The target is a DUF1330 domain-containing protein from Streptomyces palmae.

Target sequence: MADLPPGAHPRRDRGLRPPGPLRDHPPHHHAPDRRREDLTVMSAYVIAEAELTGDPRVVADYSAKLVSTIEPHGGRYLVRGAPWQVLEGESKAFTGVIEFPTPQAARRWYESPAYQEILPLRARNTRGTIMIFEGVSAP

Starting nanobody, numbered sequentially along the chain: EVQLVESGGGVVQPGGSLRLSCVASRIDYNFDFMAWYRQTPGNQRDWLATIVFRTNTYYADSVKGRFTVSRDNAKNTVYLQMNSLRPEDTALYYCRDDFYDYWGQGTLVTVSS

Modelled complex:
Amino acid sequence: MADLPPGAHPRRDRGLRPPGPLRDHPPHHHAPDRRREDLTVMSAYVIAEAELTGDPRVVADYSAKLVSTIEPHGGRYLVRGAPWQVLEGESKAFTGVIEFPTPQAARRWYESPAYQEILPLRARNTRGTIMIFEGVSAP
Amino acid sequence: EVQLVESGGGVVQPGGSLRLSCVASRIDYNFDFMAWYRQTPGNQRDWLATIVFRTNTYYADSVKGRFTVSRDNAKNTVYLQMNSLRPEDTALYYCRDDFYDYWGQGTLVTVSS
Repeated sequence: MADLPPGAHPRRDRGLRPPGPLRDHPPHHHAPDRRREDLTVMSAYVIAEAELTGDPRVVADYSAKLVSTIEPHGGRYLVRGAPWQVLEGESKAFTGVIEFPTPQAARRWYESPAYQEILPLRARNTRGTIMIFEGVSAP
Repeated sequence: EVQLVESGGGVVQPGGSLRLSCVASRIDYNFDFMAWYRQTPGNQRDWLATIVFRTNTYYADSVKGRFTVSRDNAKNTVYLQMNSLRPEDTALYYCRDDFYDYWGQGTLVTVSS
């Protein structure tokens, strides 16, 4: 029964939760009816960490153009830049977090012609990772 | 609305030094691509230096070794220290937030005897 965390979360906030056992639900090879009524919408998060290896003006141009590529897919930027404070370990030069309504929307953004047109500006001038994560149940 | 305000320009002799300041009125804590440009009459603005992610700095060849960009996050201020100034450094100097494409009004530097 343990679930958690109620909806009074900030977000922080937003965004997050997990599990125990999870509720690893048993396999259901039965009727699909149950899939429809438990509509828990899970946002997705594109999380990028990168360091600059090339021309900062080209990366700035990419960053300025990026915003218009994410909005048609329902994306919104939540975090961008250097950490406010590094509490442990080492950080890359910048971190970005973009929220999308679903992982499929994030993938469609990444594969979109508009994003692919600007992707080389980042890829040729940075080293790092870009990953899609599925969020936990969050507000 | 964000305003960038440059200051510190003036008249200096060749070989001298000046420090320019660019104060941001409402740039959020994470503004990451601050740059200095300069312009002489009739020409496009030339890029001089960029500070990215608070610490990484990059310079045009024409000023490398003479100019240093830095920032003070507590004051929302970016600096351009200009040393060994030459008459060809005479120009109107601008700071710019390259991400949001905001420009300051410019501060004039004149290097002459």

All the structures and outcomes here are computed predictions, not laboratory measurements.

## Arginine at 33

Is there any binding penalty from changing the binder's phenylalanine 33, in CDR1, to arginine? Yes, a penalty is predicted. Phe33 rests against Val59, Ala60 and Ser63 on a target helix, whereas the arginine variant cannot be placed on the target with confidence. A flexible, charged side chain probably suits this largely nonpolar patch poorly. The starting design remains the current lead.

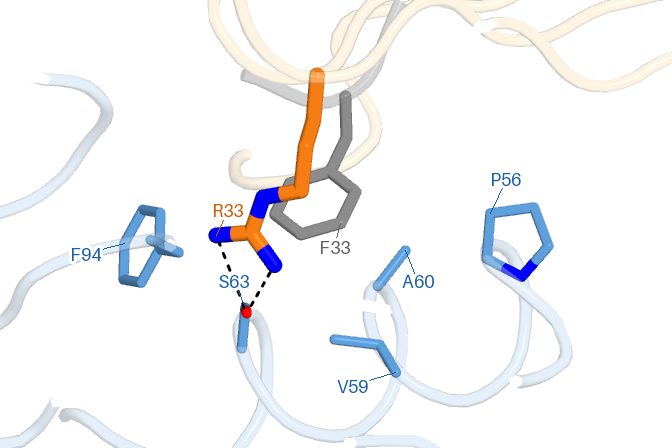
Phenylalanine 33 to arginine, with the old side chain gray, the new one orange, and target residues including Val59, Ala60 and Ser63 blue. Only one of the repeated predictions is pictured each time, with dashes for its possible hydrogen bonds; the text counts only contacts that most of the models share.

## Phenylalanine at 29, threonine at 32

How do two CDR1 changes, tyrosine 29 to phenylalanine and aspartate 32 to threonine, affect affinity? They are predicted to raise it. Position 29 has no consistent contact before or after, and Thr32 gives up the salt bridge from Asp32 to target Arg80. However, the binder shifts, bringing its Phe31 against target Ser63 and Arg80, and its Phe53 against target Ala82. This packing may outweigh the lost charge pair, though neither change can be credited alone. Both enter the current lead.

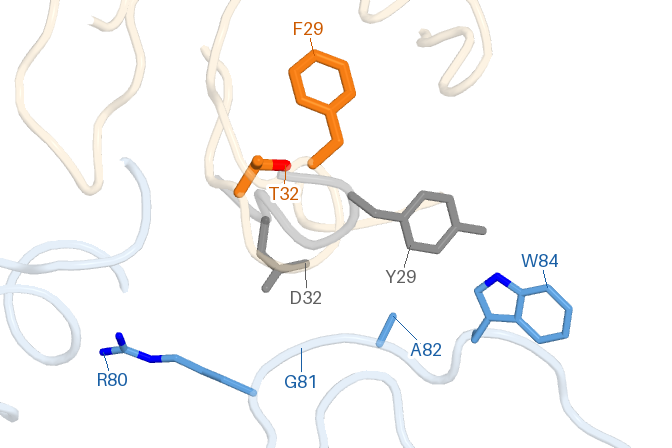
Aspartate 32 to threonine and tyrosine 29 to phenylalanine, with target Arg80, Gly81, Ala82 and Trp84.

## Tyrosine at 50

Suppose we change threonine 50, in CDR2, to tyrosine. Would that be an upgrade for binding? No, the prediction is a large downgrade. The compact Thr50 sits against Pro56 of the target helix, and with tyrosine no reliable binding arrangement emerges. The ring may be too bulky here. The current lead keeps Thr50.

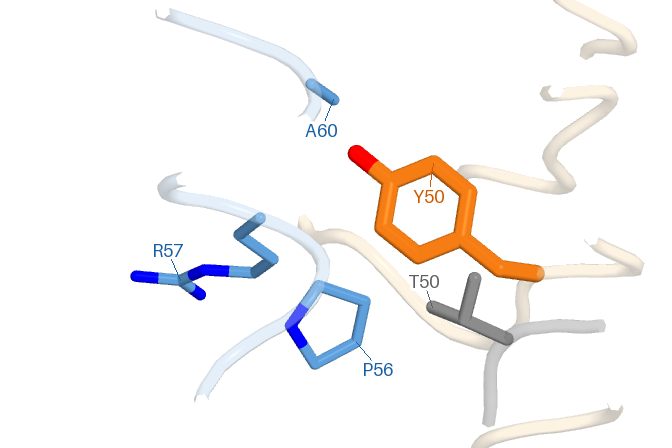
Threonine 50 to tyrosine, with target Pro56, Arg57 and Ala60.

## Tryptophan at 58

Would you call tyrosine 58 to tryptophan, in CDR2, enhancing, neutral or detrimental for affinity? Detrimental, as modelled. Tyr58 lies against target Leu52 and Pro56, and the larger ring also reaches Thr53 and Gly54. Yet the binder moves, and its Phe31 leaves target Ser63. Extra contact in one place seems to cost fit in another, so Tyr58 stays.

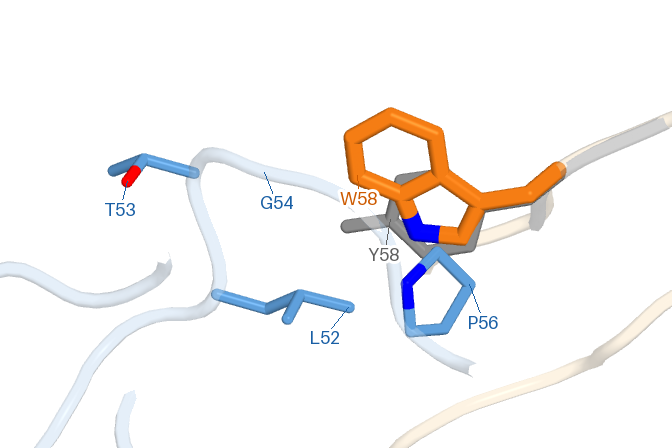
Tyrosine 58 to tryptophan, with the old binder laid onto the new pose beside target Leu52, Thr53, Gly54 and Pro56.

## Arginine at 100

Does tyrosine 100 to arginine, in CDR3, carry a binding penalty? None; it brings a predicted bonus. Neither side chain holds a steady contact with the target. Elsewhere, binder Arg54 replaces Phe53 against target Ala82, but that exchange does not clearly explain the gain. Arg100 joins the current lead.

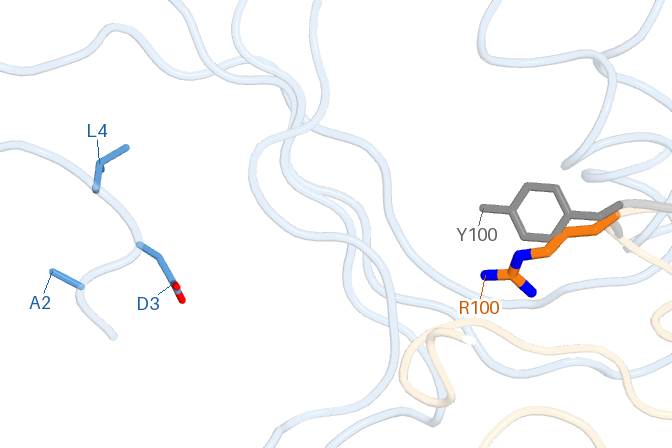
Tyrosine 100 to arginine, with target Ala2, Asp3 and Leu4.

## Leucine at 30, tyrosine at 33

What happens to affinity with asparagine 30 to leucine and phenylalanine 33 to tyrosine, both in CDR1? It is expected to fall. Asn30 grazes target Arg80, Gly81 and Ala82, and Leu30 loses that touch. Tyr33 keeps target Val59 and Ala60 while adding packing and a hydrogen bond with Ser63.

Elsewhere, binder Phe53 and Asn56 pick up target Gly81 and Ala93, respectively, while binder Phe31 and Phe99 lose target Phe94 and Arg80. Either change could be responsible, and a new hydrogen bond evidently guarantees no gain. Neither change is kept.

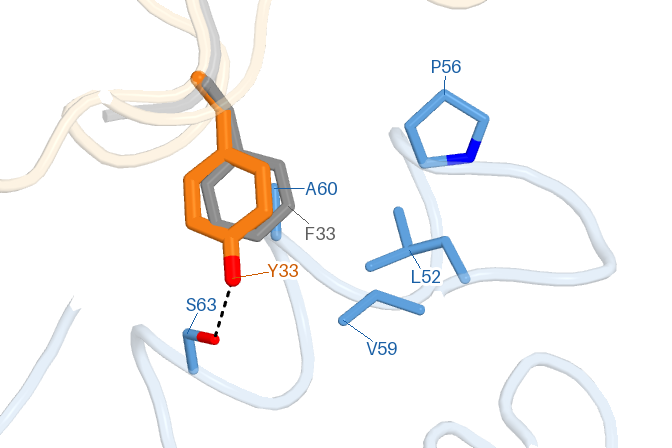
Phenylalanine 33 to tyrosine, with target residues including Val59, Ala60 and Ser63.

## Aspartate at 58

Imagine changing the binder's tyrosine 58 to aspartate. Is that an upgrade? No, computed binding is far worse. The aromatic ring covers target Leu52 and Pro56, and without it the binder's placement becomes uncertain. A short carboxylate, costly to remove from water, is probably a poor partner for these nonpolar residues. The current lead stands.

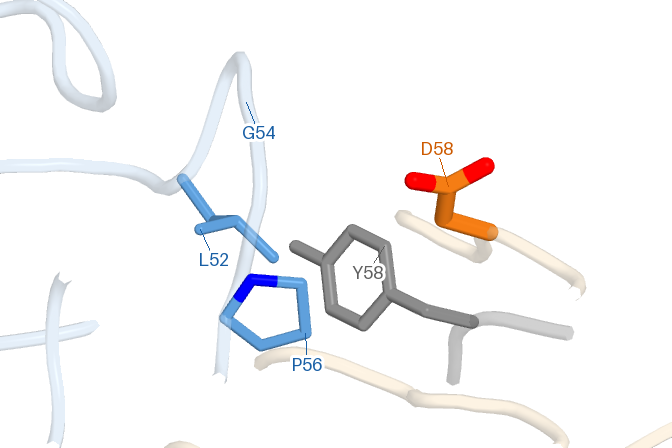
Tyrosine 58 to aspartate, with target Leu52, Gly54 and Pro56.

## Serine at 53

Is phenylalanine 53 to serine, in CDR2, enhancing, neutral or detrimental? Strongly detrimental to predicted affinity. Phe53 meets Phe94 on a target strand, while serine finds no lasting partner. The binder repositions, with its Phe33 reaching target Phe94 and its Asp98 reaching target Ala60. Meanwhile, binder Phe31 loses target Ser63 and Arg80, and binder Arg54 loses target Ala82. The ring at 53 appears to help seat the surrounding loops, and it stays.

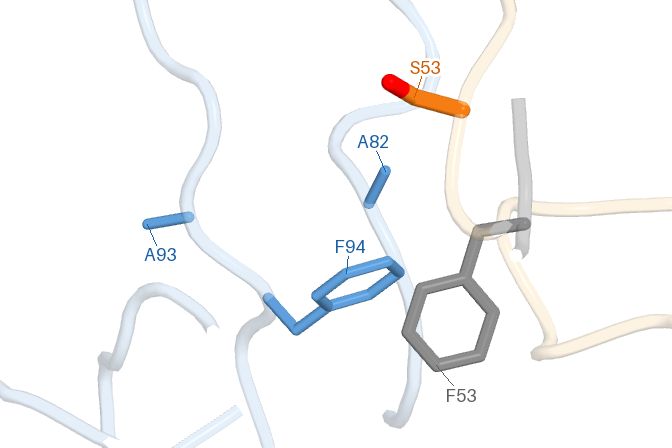
Phenylalanine 53 to serine, with target Ala82, Ala93 and Phe94.

## Tryptophan at 31

Any cost to binding from phenylalanine 31 to tryptophan, in CDR1? Yes, a heavy one is predicted. Phe31 spans the target's helix and strands, touching Ser63, Arg80 and Phe94. Tryptophan retains only Arg80, and binder Arg54 comes away from target Ala82. The larger ring probably cannot settle into the same space. The current lead keeps Phe31.

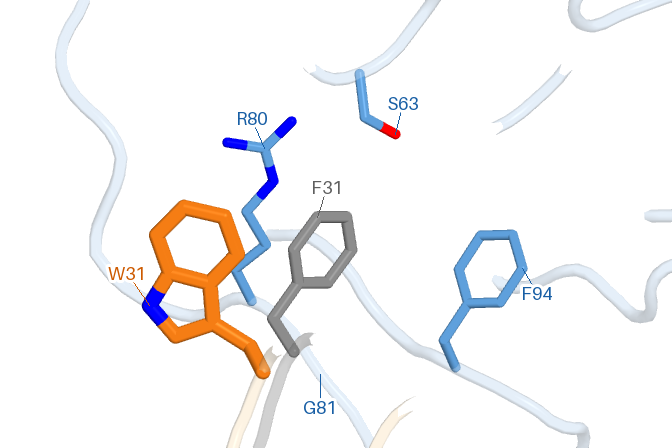
Phenylalanine 31 to tryptophan, with target Ser63, Arg80, Gly81 and Phe94.

## Leucine at 99

How does phenylalanine 99 to leucine, in CDR3, alter affinity? It raises it in the prediction. Phe99 contacts target Ser63, Ala64 and Arg80, while leucine keeps just the helix residues Ser63 and Ala64. A smaller nonpolar side chain may fit that surface more comfortably, although the contacts alone do not show why. Leu99 becomes part of the current lead.

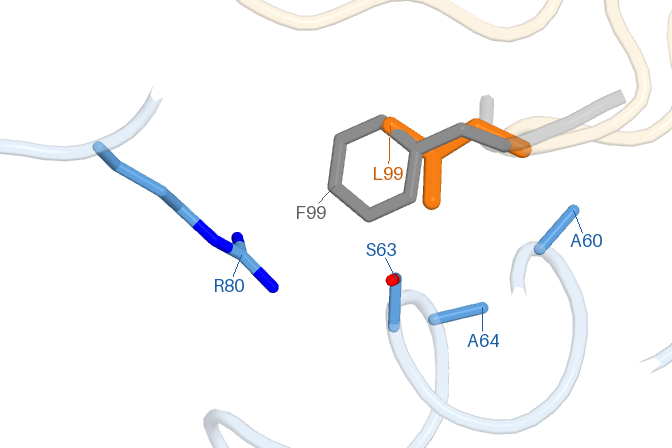
Phenylalanine 99 to leucine, with target Ala60, Ser63, Ala64 and Arg80.

## Histidine at 100

Suppose a variant changes the binder's arginine 100 to histidine. Would binding improve? No, it is predicted to be more of a wash. Neither residue engages the target steadily, and since histidine is mostly uncharged, a full positive charge seems unnecessary here. The current lead retains Arg100.

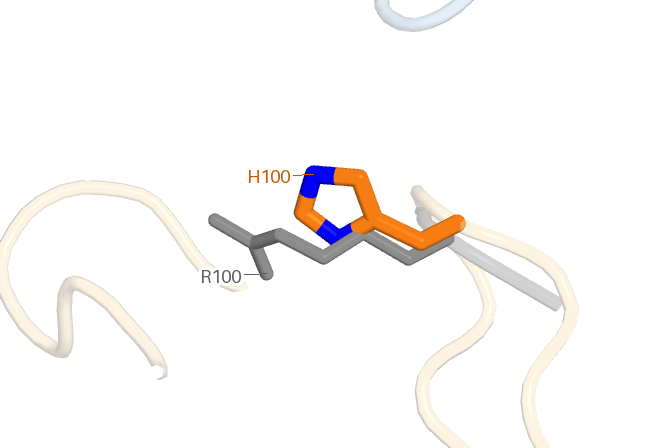
Arginine 100 to histidine, with no target residue close enough to be drawn.

## Leucine at 33

How would you classify the binder's phenylalanine 33 to leucine: enhancing, neutral or detrimental? Severely detrimental to modelled binding. Phe33 lies along target Val59, Ala60 and Ser63, but the leucine variant has no dependable position on the target. Nonpolar character alone appears insufficient, and the broad, flat ring may be what this stretch of helix needs. Phe33 stays.

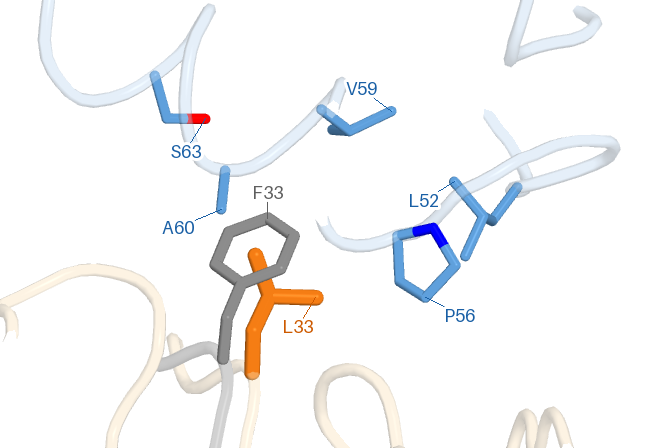
Phenylalanine 33 to leucine, with target Leu52, Pro56, Val59, Ala60 and Ser63.

## Tyrosines at 50 and 53

Is there a penalty for combining threonine 50 to tyrosine with phenylalanine 53 to tyrosine in CDR2? Yes, a large one in computed binding. Tyr50 keeps target Pro56 and adds Arg57, while Tyr53 touches target Ala93 and Phe94 just as Phe53 does. These contacts do not explain the drop. Its earlier result makes Tyr50 the likelier cause, but the effect of Tyr53 alone is unknown. Both changes are dropped.

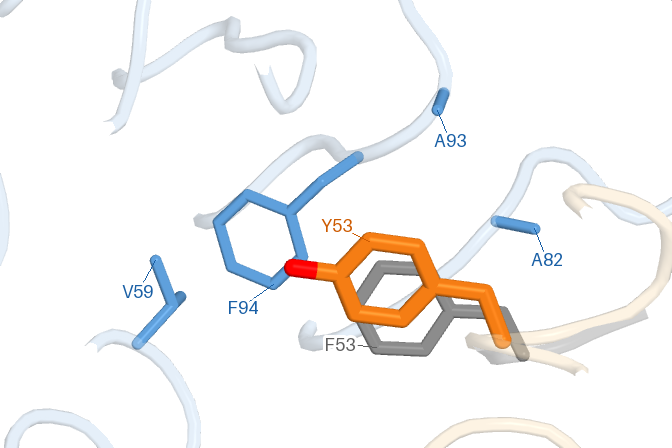
Phenylalanine 53 to tyrosine, with target Val59, Ala82, Ala93 and Phe94.

## Threonine at 30

What does asparagine 30 to threonine, in CDR1, do to affinity? It is expected to leave it about the same. Asn30 brushes target Arg80, Gly81 and Ala82, and threonine still skims Arg80 and Gly81. Binder Arg54 loses its hydrogen bond to the backbone of target Pro83, at no evident net cost. This peripheral position seems to accept either small polar residue, and the current lead keeps Asn30.

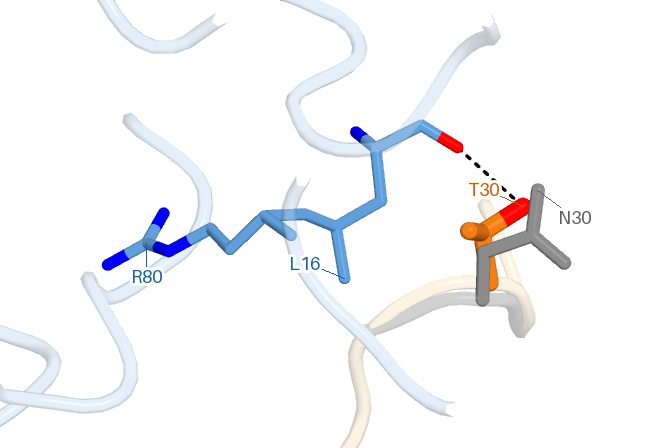
Asparagine 30 to threonine, with the old binder laid onto the new pose beside target Leu16 and Arg80.

## Histidine at 58

Say we change the binder's tyrosine 58 to histidine. Is that a step up? No, a step down in predicted binding. Histidine still meets target Leu52 and Pro56, but binder Arg54 loses its contact with target Ala82. The smaller, more polar ring may cover the nonpolar patch less well. Tyr58 remains.

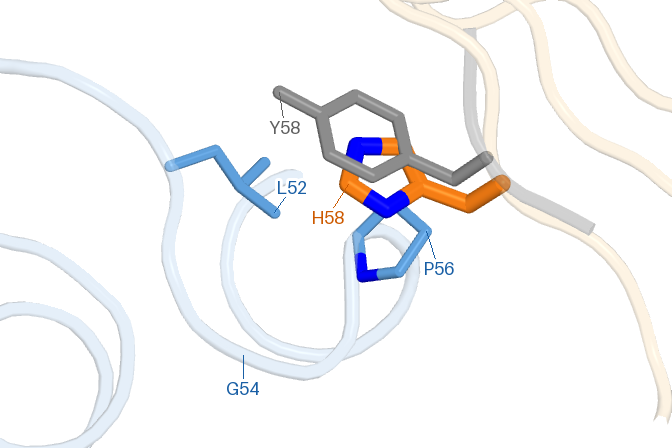
Tyrosine 58 to histidine, with target Leu52, Gly54 and Pro56.

## Tyrosine at 50, histidine at 100

Taken together, are the binder changes threonine 50 to tyrosine and arginine 100 to histidine enhancing, neutral or detrimental? Highly detrimental to computed affinity. Tyr50 extends from target Pro56 to Arg57, and position 100 still lacks a steady partner. Because His100 alone makes little difference, suspicion falls on the tyrosine. Neither change carries forward.

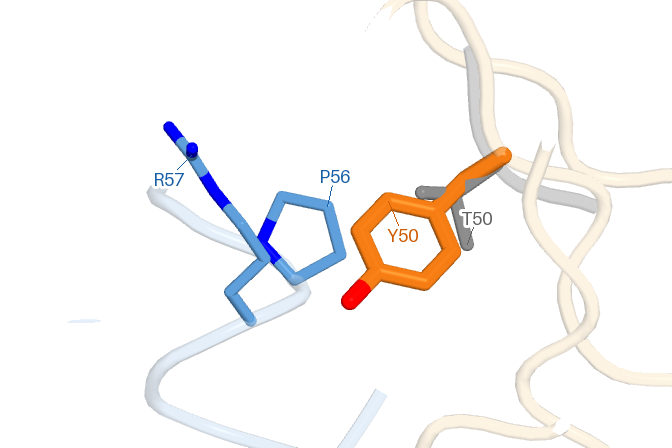
Threonine 50 to tyrosine, with target Pro56 and Arg57.

## Tyrosine at 50 on its own

Does threonine 50 to tyrosine bring a penalty as the only change to the current lead? Yes, predicted binding is far worse. Thr50 contacts target Pro56, and tyrosine again adds Arg57. This variant shows that Tyr50 is enough to cause the loss, perhaps because its bulk disturbs the fit against the helix. Thr50 is retained.

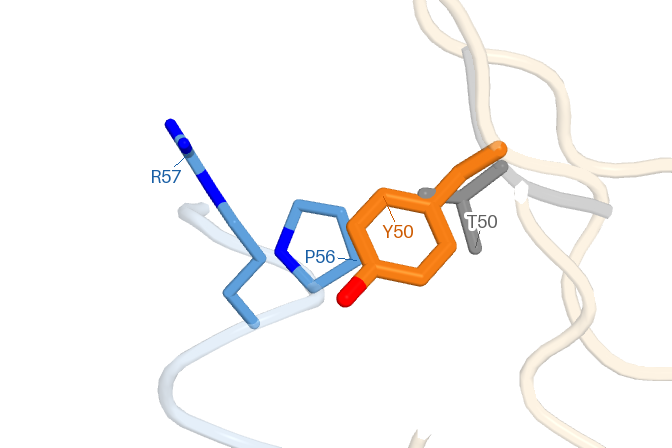
Threonine 50 to tyrosine, beside target Pro56 and Arg57.

## What the target wants

Which design comes out best overall? It is the one carrying tyrosine 29 to phenylalanine, aspartate 32 to threonine, phenylalanine 99 to leucine and tyrosine 100 to arginine. It is predicted to bind far better than the starting nanobody, with moderate confidence in the modelled interface.

Final sequence: EVQLVESGGGVVQPGGSLRLSCVASRIDFNFTFMAWYRQTPGNQRDWLATIVFRTNTYYADSVKGRFTVSRDNAKNTVYLQMNSLRPEDTALYYCRDDLRDYWGQGTLVTVSS

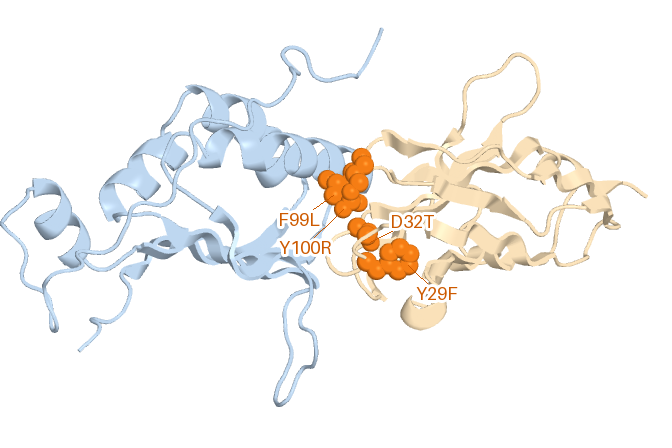
The whole final complex, with the target pale blue, the binder pale orange and the side chains that differ from the start as orange spheres.

The predictions favor a largely nonpolar binding face with closely matched side-chain sizes. Along the target helix, they favor phenylalanine at binder position 33 against Val59, Ala60 and Ser63, compact threonine at 50 against Pro56, and leucine at 99 against Ser63 and Ala64. The binder's framework Trp47 also rests on target Arg57, though no variant tests it.

Beside the helix, the predictions favor aromatic rings: phenylalanine at 31 spanning target Ser63, Arg80 and Phe94, phenylalanine at 53 on target Ala93 and Phe94, and tyrosine at 58 over target Leu52 and Pro56. Binder Arg54, also untested, touches target Ala82 and hydrogen-bonds to the backbone of Pro83. Away from steady contact, the binder's Phe29 and Thr32 are favored as a pair even at the price of a salt bridge, and arginine and histidine serve about equally at 100.

What should a binder avoid? The predictions argue against arginine or leucine at 33, serine at 53, aspartate or histidine at 58, and the added bulk of tryptophan at 31 or 58 or tyrosine at 50. On this surface, they appear to reward a side chain that fits over one that simply touches more of the target.